Scientist: The target is a bacterial CBS domain-containing protein: MTLINRRHGAASKVKEEGRREENTMITLSEIMTENPFTLGPENSLKQAVELMSQEKIRHIPIVNHEHQLLGLVTLSDVLASRESKLFVITQEREAEFTDSVRLDEIMTRNVAWVDPHAGIKEAALYLQRHKYGCLPVVERGKLVGIVTDSDFIGVAINLLEVMEEREPDSDA

The starting design is a 66-residue minibinder: HISLREYRSVRRDLARALRRLGEHVEETEQQELDGEDDVEAEERRNELTYELFVALANLIDALEAQ

Backbone model:
């Protein structure tokens, strides 16, 4: 699974000098997609559709000129927007409509986000409560990454391998 | 500490969630190659992803209890 190896060789190292850092804790900075594709609130629905198709992505953070997170547009949002039209639409009229719809009209606002130093457990718990399918990563008020379901697939595989090697004692 | 049964149950739940999501992704990849995106497939993917997050959170709790 090539997606599992997206992390750089930035694995934590144990230092002999009494260091207390957690070598087994995986942070979001280690698994996230850095510098994700983004759009602005004035971009059109058509631009979101094209970007999702071209880059094979399902989630687009919406940012302002200062790269601050304003919202999120997902493939589900795009598909729902195209189905809500009130009358019969030809392909020409659909293109005109999607070109006229701005992302600030359909984006999810107040999107939850986490710090890149957050642990995998904190992220999983957050996603359990919020069903976006992804988690924007924000540092110092700016979007720096995104974590999606494909990132967690690799984490899940690694954890299952760890559990196979380390069954608990049966004396419990 | 958790019992061995609970440990194995959490592991099995995660493996099942992972398999279900993977099978869905494989099925929808064929549909995407045929140029078909639909709302139901995307909604199903979101549901399976949520189940994976729940199973993952439970598994992490189990690992920390050891």
């Amino acid at each position: 699974m090539t997606l599992i190896n997206r992390r750089h060789g930035a694995a934590s190292k144990v230092k002999e000098e009494g260091r207390r850092e957690e070598n087994t804790m995986i942070t979001l900075s280690e698994i996230m997609t850095e510098n994700p594709f983004t759009l602005g609130p004035e971009n059109s629905l058509k631009q979101a559709v094209e970007l999702m198709s071209q880059e094979k992505i399902r989630h687009i953070p919406i940012v302002n000129h200062e790269h601050q997170l304003l919202g999120l547009v997902t493939l589900s949002d795009v598909l729902a927007s195209r189905e809500s039209k009130l009358f019969v639409i030809t392909q020409e009229r659909e293109a005109e409509f999607t070109d006229s719809v701005r992302l600030d009209e359909i984006m999810t606002r107040n999107v939850a986000w986490v710090d890149p130093h957050a642990g995998i457990k904190e992220a999983a718990l957050y996603l359990q409560r919020h069903k976006y399918g992804c988690l924007p990563v924000v540092e110092r008020g700016k979007l720096v990454g995104i974590v999606t379901d494909s990132d967690f697939i690799g984490v899940a595989i690694n954890l299952l391998e760890v559990m196979e090697e380390r069954e608990p004692d049966s004396d419990a | 500490h958790i019992s061995l049964r609970e440990y194995r149950s959490v592991r099995r739940d995660l493996a099942r969630a992972l398999r279900r999501l993977g099978e869905h992704v494989e099925e929808t990849e064929q549909q995407e190659l045929d140029g078909e995106d639909d709302v139901e497939a995307e909604e199903r993917r979101n549901e399976l992803t949520y189940e994976l997050f729940v199973a993952l959170a439970n598994l992490i709790d189990a690992l920390e209890a050891q």

How does it sit?

Colleague: The structures and binding effects all come from prediction, so they are plausible estimates rather than measurements. The binder lays two helices against the target. Its L14, L18, L52, F53 and L56 meet a largely hydrophobic helical stretch from target F152 to L160. Its E42, R45 and D61 form salt bridges with target R58, D149 and K121, respectively. This design is our reference until a mutant improves on it.

Scientist: Tell me whether F53R leaves binding better or worse than the reference.

Colleague: Neither; predicted binding is about equal. Arginine keeps the ring's contacts with target L127 and F152, probably through its long hydrocarbon stem, and adds a hydrogen bond to the L127 backbone. Binder Y7 loses its hydrogen bond to target M163.

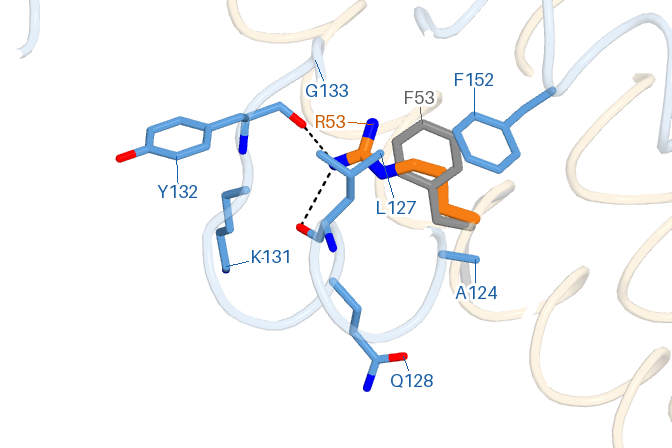
F53R is shown with the old side chain gray, the new one orange, and target residues including L127 and F152 blue. Here and below, any dashes link polar atoms that lie close in one sampled model; only those that persist from model to model count as bonds in the text.

Scientist: Would the binder bind better or worse after L14V/A57L?

Colleague: Neither, it is expected to be similar. The shorter V14 keeps target L160 but loses A156, while L57 reaches beyond target L125 to K121 and A124. The gain on one helix may offset the loss on the other.

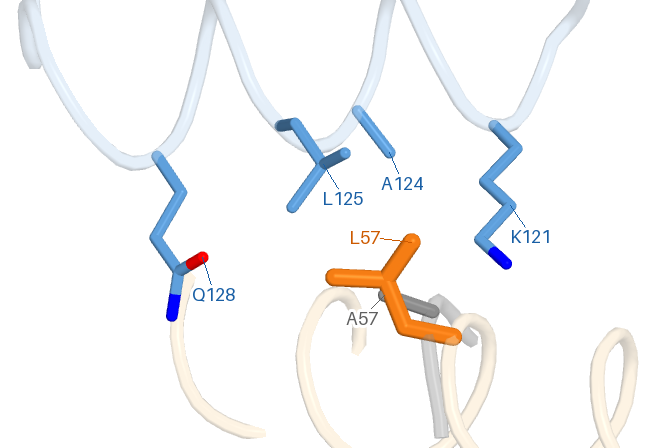
A57L is shown with target K121, A124, L125 and Q128.

Scientist: I only have budget for mutants that improve binding. Does R45N/Q66Y qualify?

Colleague: It doesn't; predicted binding is flat. N45 gives up the salt bridge to target D149, but replaces a close approach of like charges with a hydrogen bond to target R58. Binder E32 loses its salt bridge to that arginine, and Y66 rests against target P168.

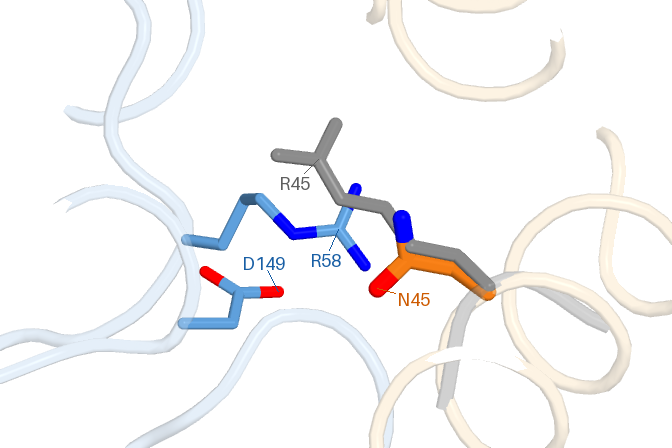
R45N is shown with target R58 and D149.

Scientist: Does V54G leave binding better or worse than the reference?

Colleague: Far better, by prediction, and this mutant becomes the reference. Valine on the second helix lies against target Q128, which glycine hardly reaches. Binder Y50 also leaves Q128, while binder F53 gains contact with target Q128 and D149. Glycine usually costs helix stability, so removing the valine may compensate by letting its aromatic neighbours settle better.

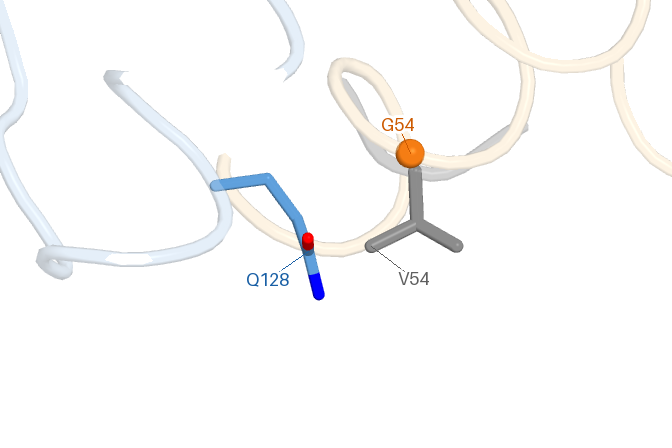
V54G is shown with target Q128.

Scientist: Would binding be better or worse after S3Q/I60T?

Colleague: Worse, the prediction suggests. Binder position 3 has no lasting contact either way. T60 keeps target K121 but loses I120, and binder L56 loses target V155. The smaller, more polar threonine is the likelier cause, though the pair doesn't isolate it.

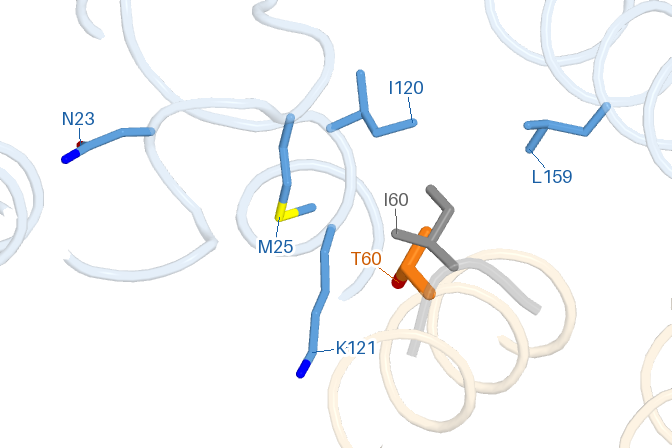
I60T is shown with target residues including I120, K121 and L159.

Scientist: Does E42Y earn a place in my budget?

Colleague: It doesn't; predicted binding goes down. Glutamate pairs with target R58 and lies against L75, S76 and L79, whereas tyrosine keeps only S76. Binder N46 also loses its hydrogen bond to target S76. A neutral ring seems a poor replacement in this charged, polar network.

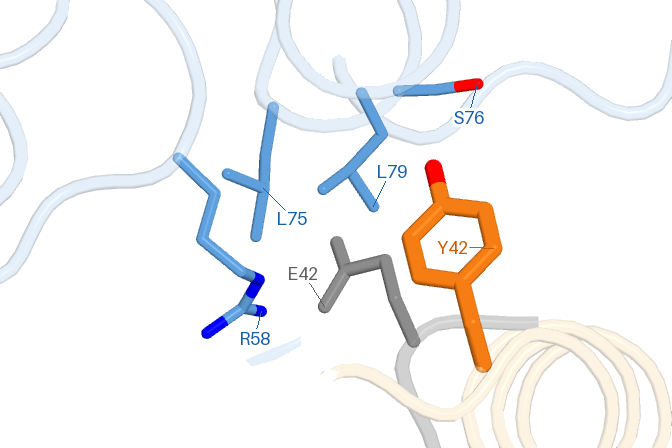
E42Y is shown with target R58, L75, S76 and L79.

Scientist: Tell me whether L63A makes binding better or worse.

Colleague: Neither; computed binding looks about equal. The leucine only grazes target L159 and M163, and alanine still brushes M163, so there is probably little packing to lose.

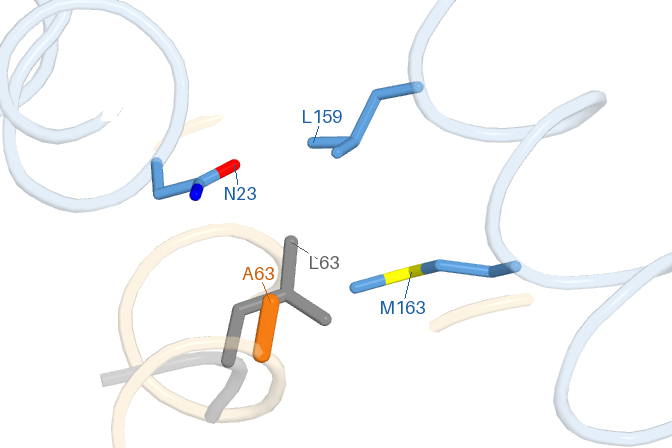
L63A is shown with target N23, L159 and M163.

Scientist: Would the binder do better or worse with G54L/Q66H?

Colleague: Neither, the prediction is similar. L54 restores contact with target Q128, and H66 loses a faint contact with target P168. Since leucine is tolerated here, size alone doesn't explain valine's disadvantage at binder position 54. Its branching close to the backbone may matter.

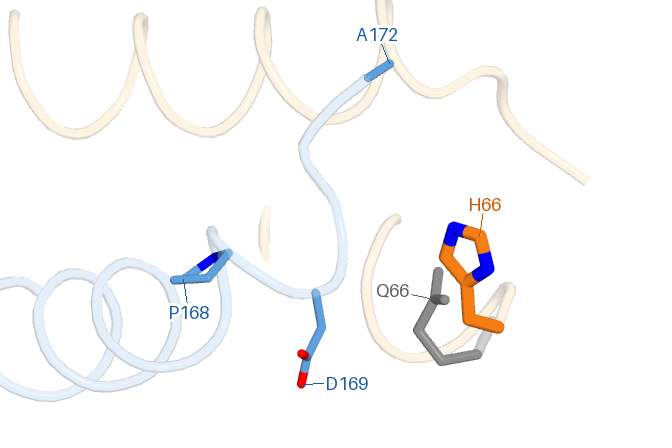
Q66H is shown with target P168, D169 and A172.

Scientist: Does H1I qualify as an improvement?

Colleague: It doesn't; modelled binding is flat. Neither side chain holds on to the target from this end of the binder. Binder L33 gains contacts with target M52, S53 and L75, without evident benefit.

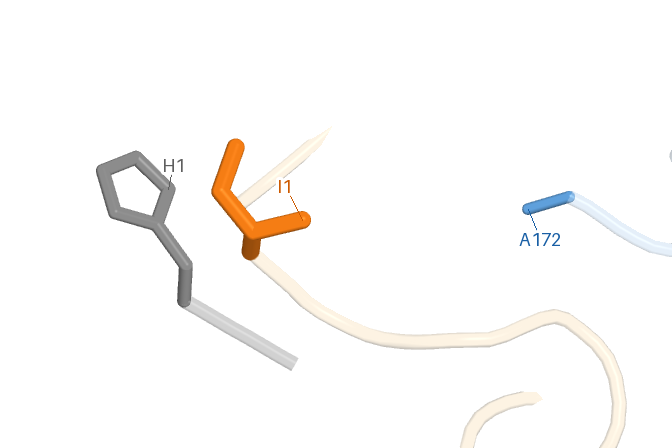
H1I is shown with target A172.

Scientist: Is A57V/I60E better or worse than the reference?

Colleague: Worse, by prediction. V57 adds target A124 to its contact with L125. E60 stays against target K121 but trades I120 for I4, and binder L56 loses target V155. The losses of I120 and V155 echo the I60T mutant, suggesting that binder position 60 prefers a hydrophobic side chain even beside a lysine. A57V could also contribute.

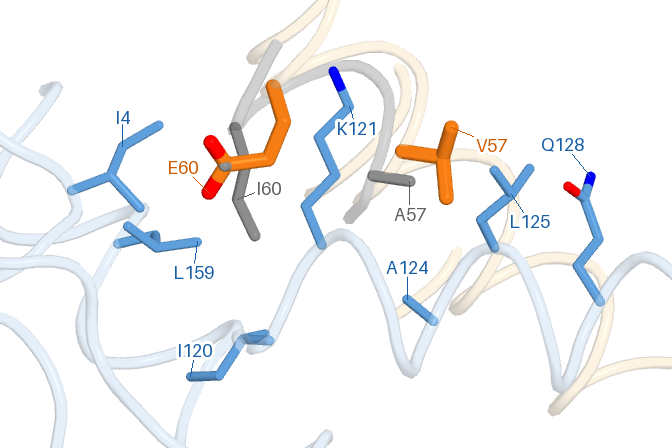
A57V/I60E is shown with target residues including I4, I120, K121, A124 and L125.

Scientist: Would binding be better or worse after Y50T?

Colleague: Far worse, in the prediction. In the reference, the tyrosine hydrogen-bonds to the backbone of target K131 and lies against K131 and Y132. Threonine loses all of that and touches target Q128 instead, while binder L52 loses target I153. Threonine has a hydroxyl too, but apparently lacks the reach and broad surface this site needs.

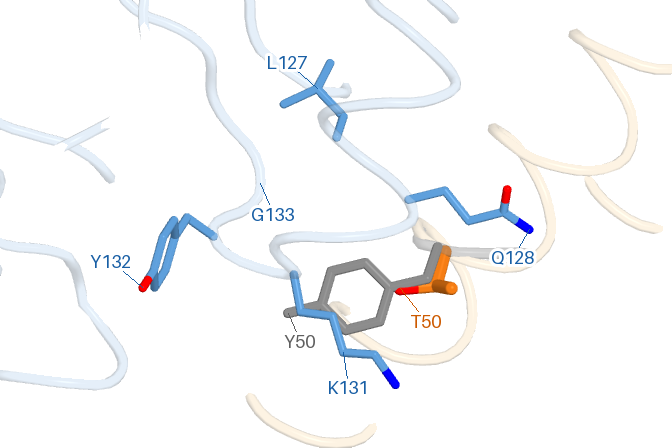
Y50T is shown with target residues including Q128, K131 and Y132.

Scientist: If I pay only for improved binding, does H1S/Y50R qualify?

Colleague: It doesn't; predicted binding falls sharply. S1 merely brushes target A172. R50, like threonine, contacts target Q128 in place of K131 and Y132, and binder L18, L21 and L52 lose contacts with target I157 or I153. Given Y50T, the missing tyrosine is the likely cause, and length alone seems unable to replace it.

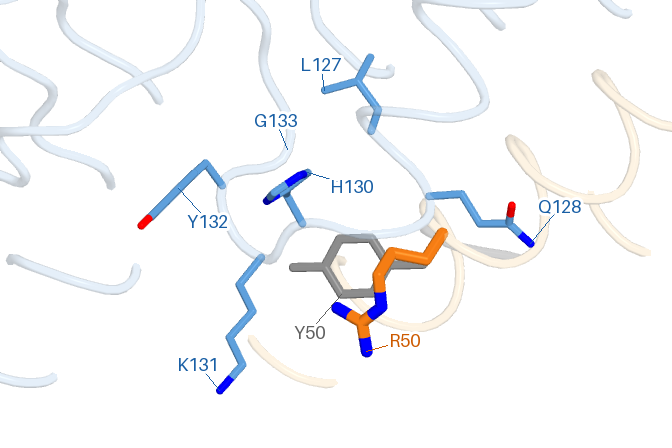
Y50R is shown with target residues including Q128, K131 and Y132.

Scientist: Tell me whether R45V/L59M leaves binding better or worse.

Colleague: Worse, as modelled. V45 still touches target R58 but loses the salt bridge to D149, and unlike asparagine it offers no hydrogen bond in return. M59 keeps leucine's contacts with target L159 and M163. The lost polar interaction is a plausible cause, but methionine may share the blame.

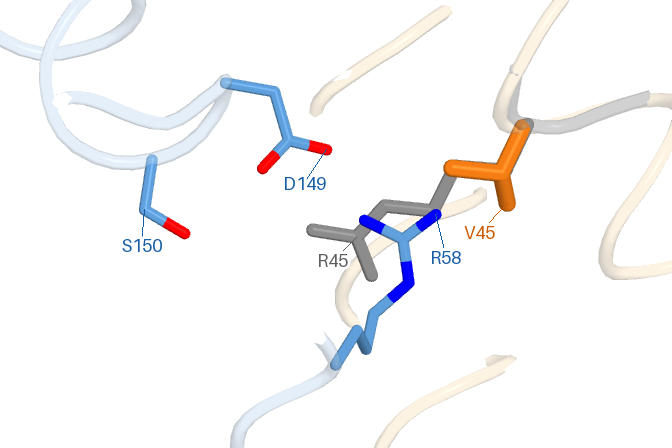
R45V is shown with target R58, D149 and S150.

Scientist: Would the binder bind better or worse after D38A/L59A?

Colleague: Better, by prediction, so both substitutions join V54G in the reference. A38 settles against target L79, which aspartate only skims. A59 loses target L159 but keeps M163, and on the first helix binder V10 gains target M163 while binder L4 and R8 gain packing with target E167. Removing a charge beside a leucine may help, as may making room near the first helix, but neither substitution appears alone.

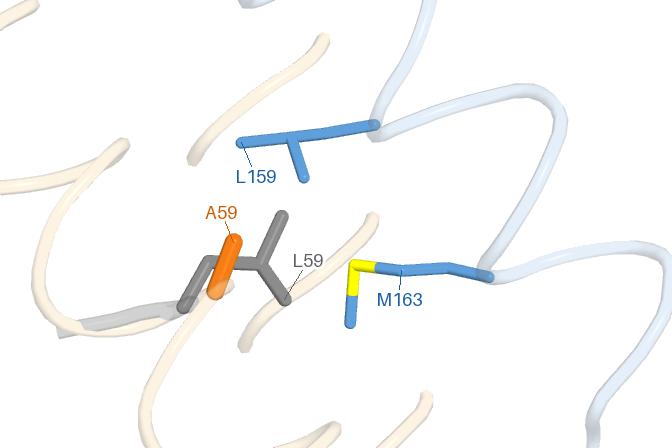
L59A is shown with target L159 and M163.

Scientist: Is G54L/A59M worth a share of my budget?

Colleague: It isn't; computed binding goes down. L54 meets target Q128 and M59 regains target L159, but binder L56 loses its own contact with L159. Because G54L is tolerated alongside Q66H, I suspect the added bulk at binder position 59, although the backgrounds differ.

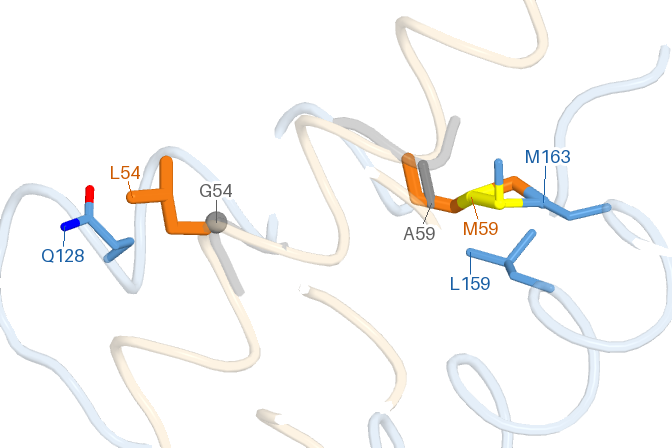
G54L/A59M is shown with target Q128, L159 and M163.

Scientist: Does L4Y/V39Q leave binding better or worse than the reference?

Colleague: Neither; predicted binding is about level. Y4 keeps target E167 and P168 and adds S170, while Q39 keeps target E83 and adds L79. Extra contact at these outlying sites seems to count for little.

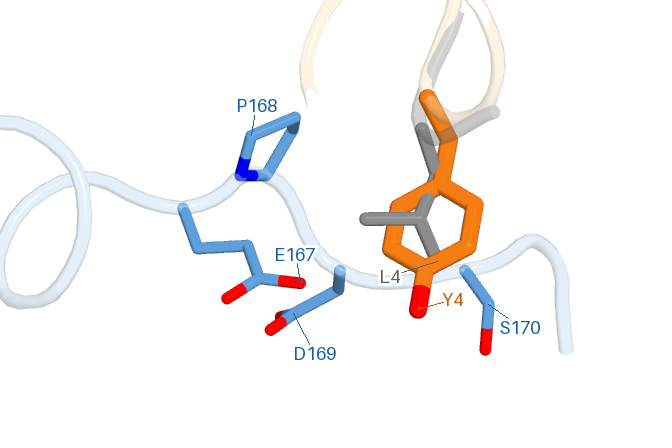
L4Y is shown with target E167, P168, D169 and S170.

Scientist: Would binding be better or worse with S3W/V39I?

Colleague: Neither, it is expected to stay similar. Serine grazes target A172, and the much larger W3 finds no stable partner. I39 adds target L79 to E83, just as glutamine does, so that binder position appears to accept polar and nonpolar side chains alike.

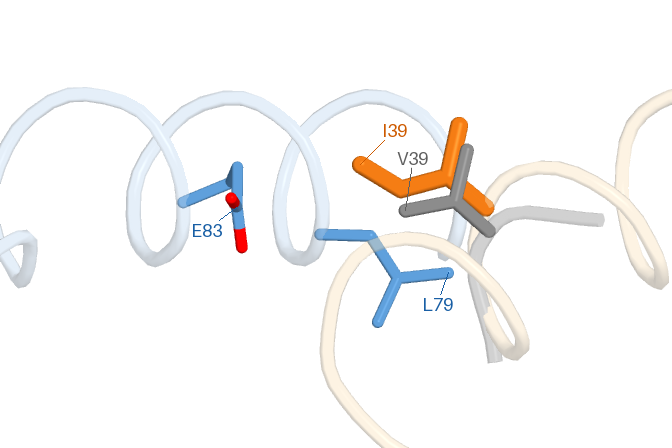
V39I is shown with target L79 and E83.

Scientist: On the same budget rule, does R45H/T49S qualify?

Colleague: It doesn't; predicted binding is flat. H45 hydrogen-bonds to target R58 and D149, replacing arginine's mix of repulsion and attraction, perhaps an even trade. S49 preserves threonine's hydroxyl and its hydrogen bond to target D149.

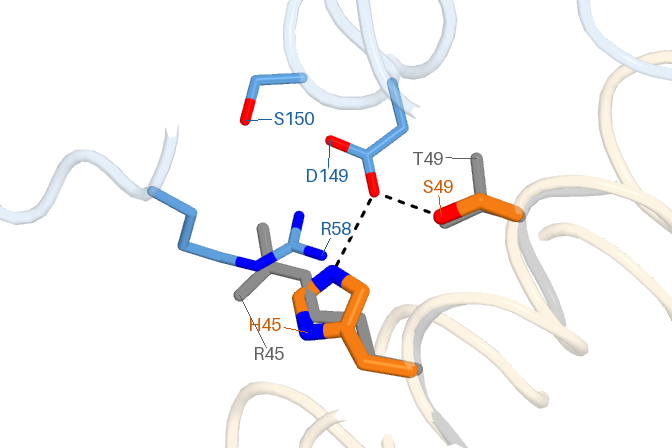
R45H/T49S is shown with target R58, D149 and S150.

Scientist: Which design comes out best overall?

Colleague: The one carrying D38A/V54G/L59A, predicted to bind far better than the start, with a confidently modelled interface: HISLREYRSVRRDLARALRRLGEHVEETEQQELDGEDAVEAEERRNELTYELFGALANAIDALEAQ

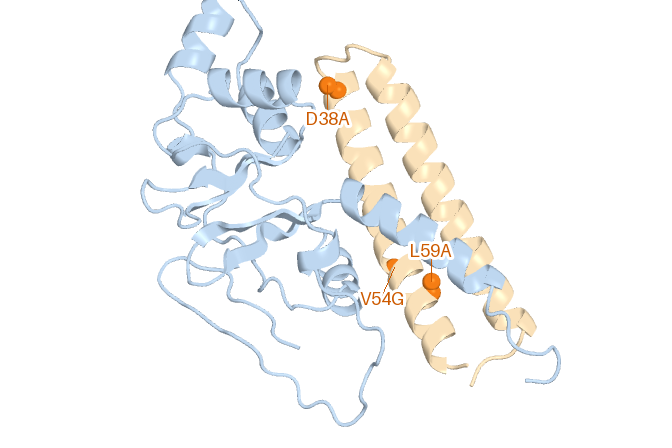
The whole final complex is shown with the target pale blue, the binder pale orange, and side chains that differ from the start as orange spheres.

Scientist: What does this target want from a binder?

Colleague: The predictions favor a hydrophobic face, here binder L14, L18, L52, F53 and L56, against the target helix bearing F152 and L160. The clearest specific needs are tyrosine at binder position 50, reaching target K131 and its backbone, and glutamate at 42, paired with target R58. Paired substitutions also suggest keeping binder position 60 hydrophobic, and 45 able to make polar contacts with target R58 or D149. Either serine or threonine at binder position 49 can supply a hydroxyl to that aspartate.

They also favor small residues at some binder sites: glycine over valine at 54, and alanines at 38 and 59, taken together. They argue against replacing binder Y50 with threonine or arginine, trading E42 for a neutral ring and, less certainly, placing a polar residue at 60 or methionine at 59. Larger side chains near the binder's termini bring no predicted gain.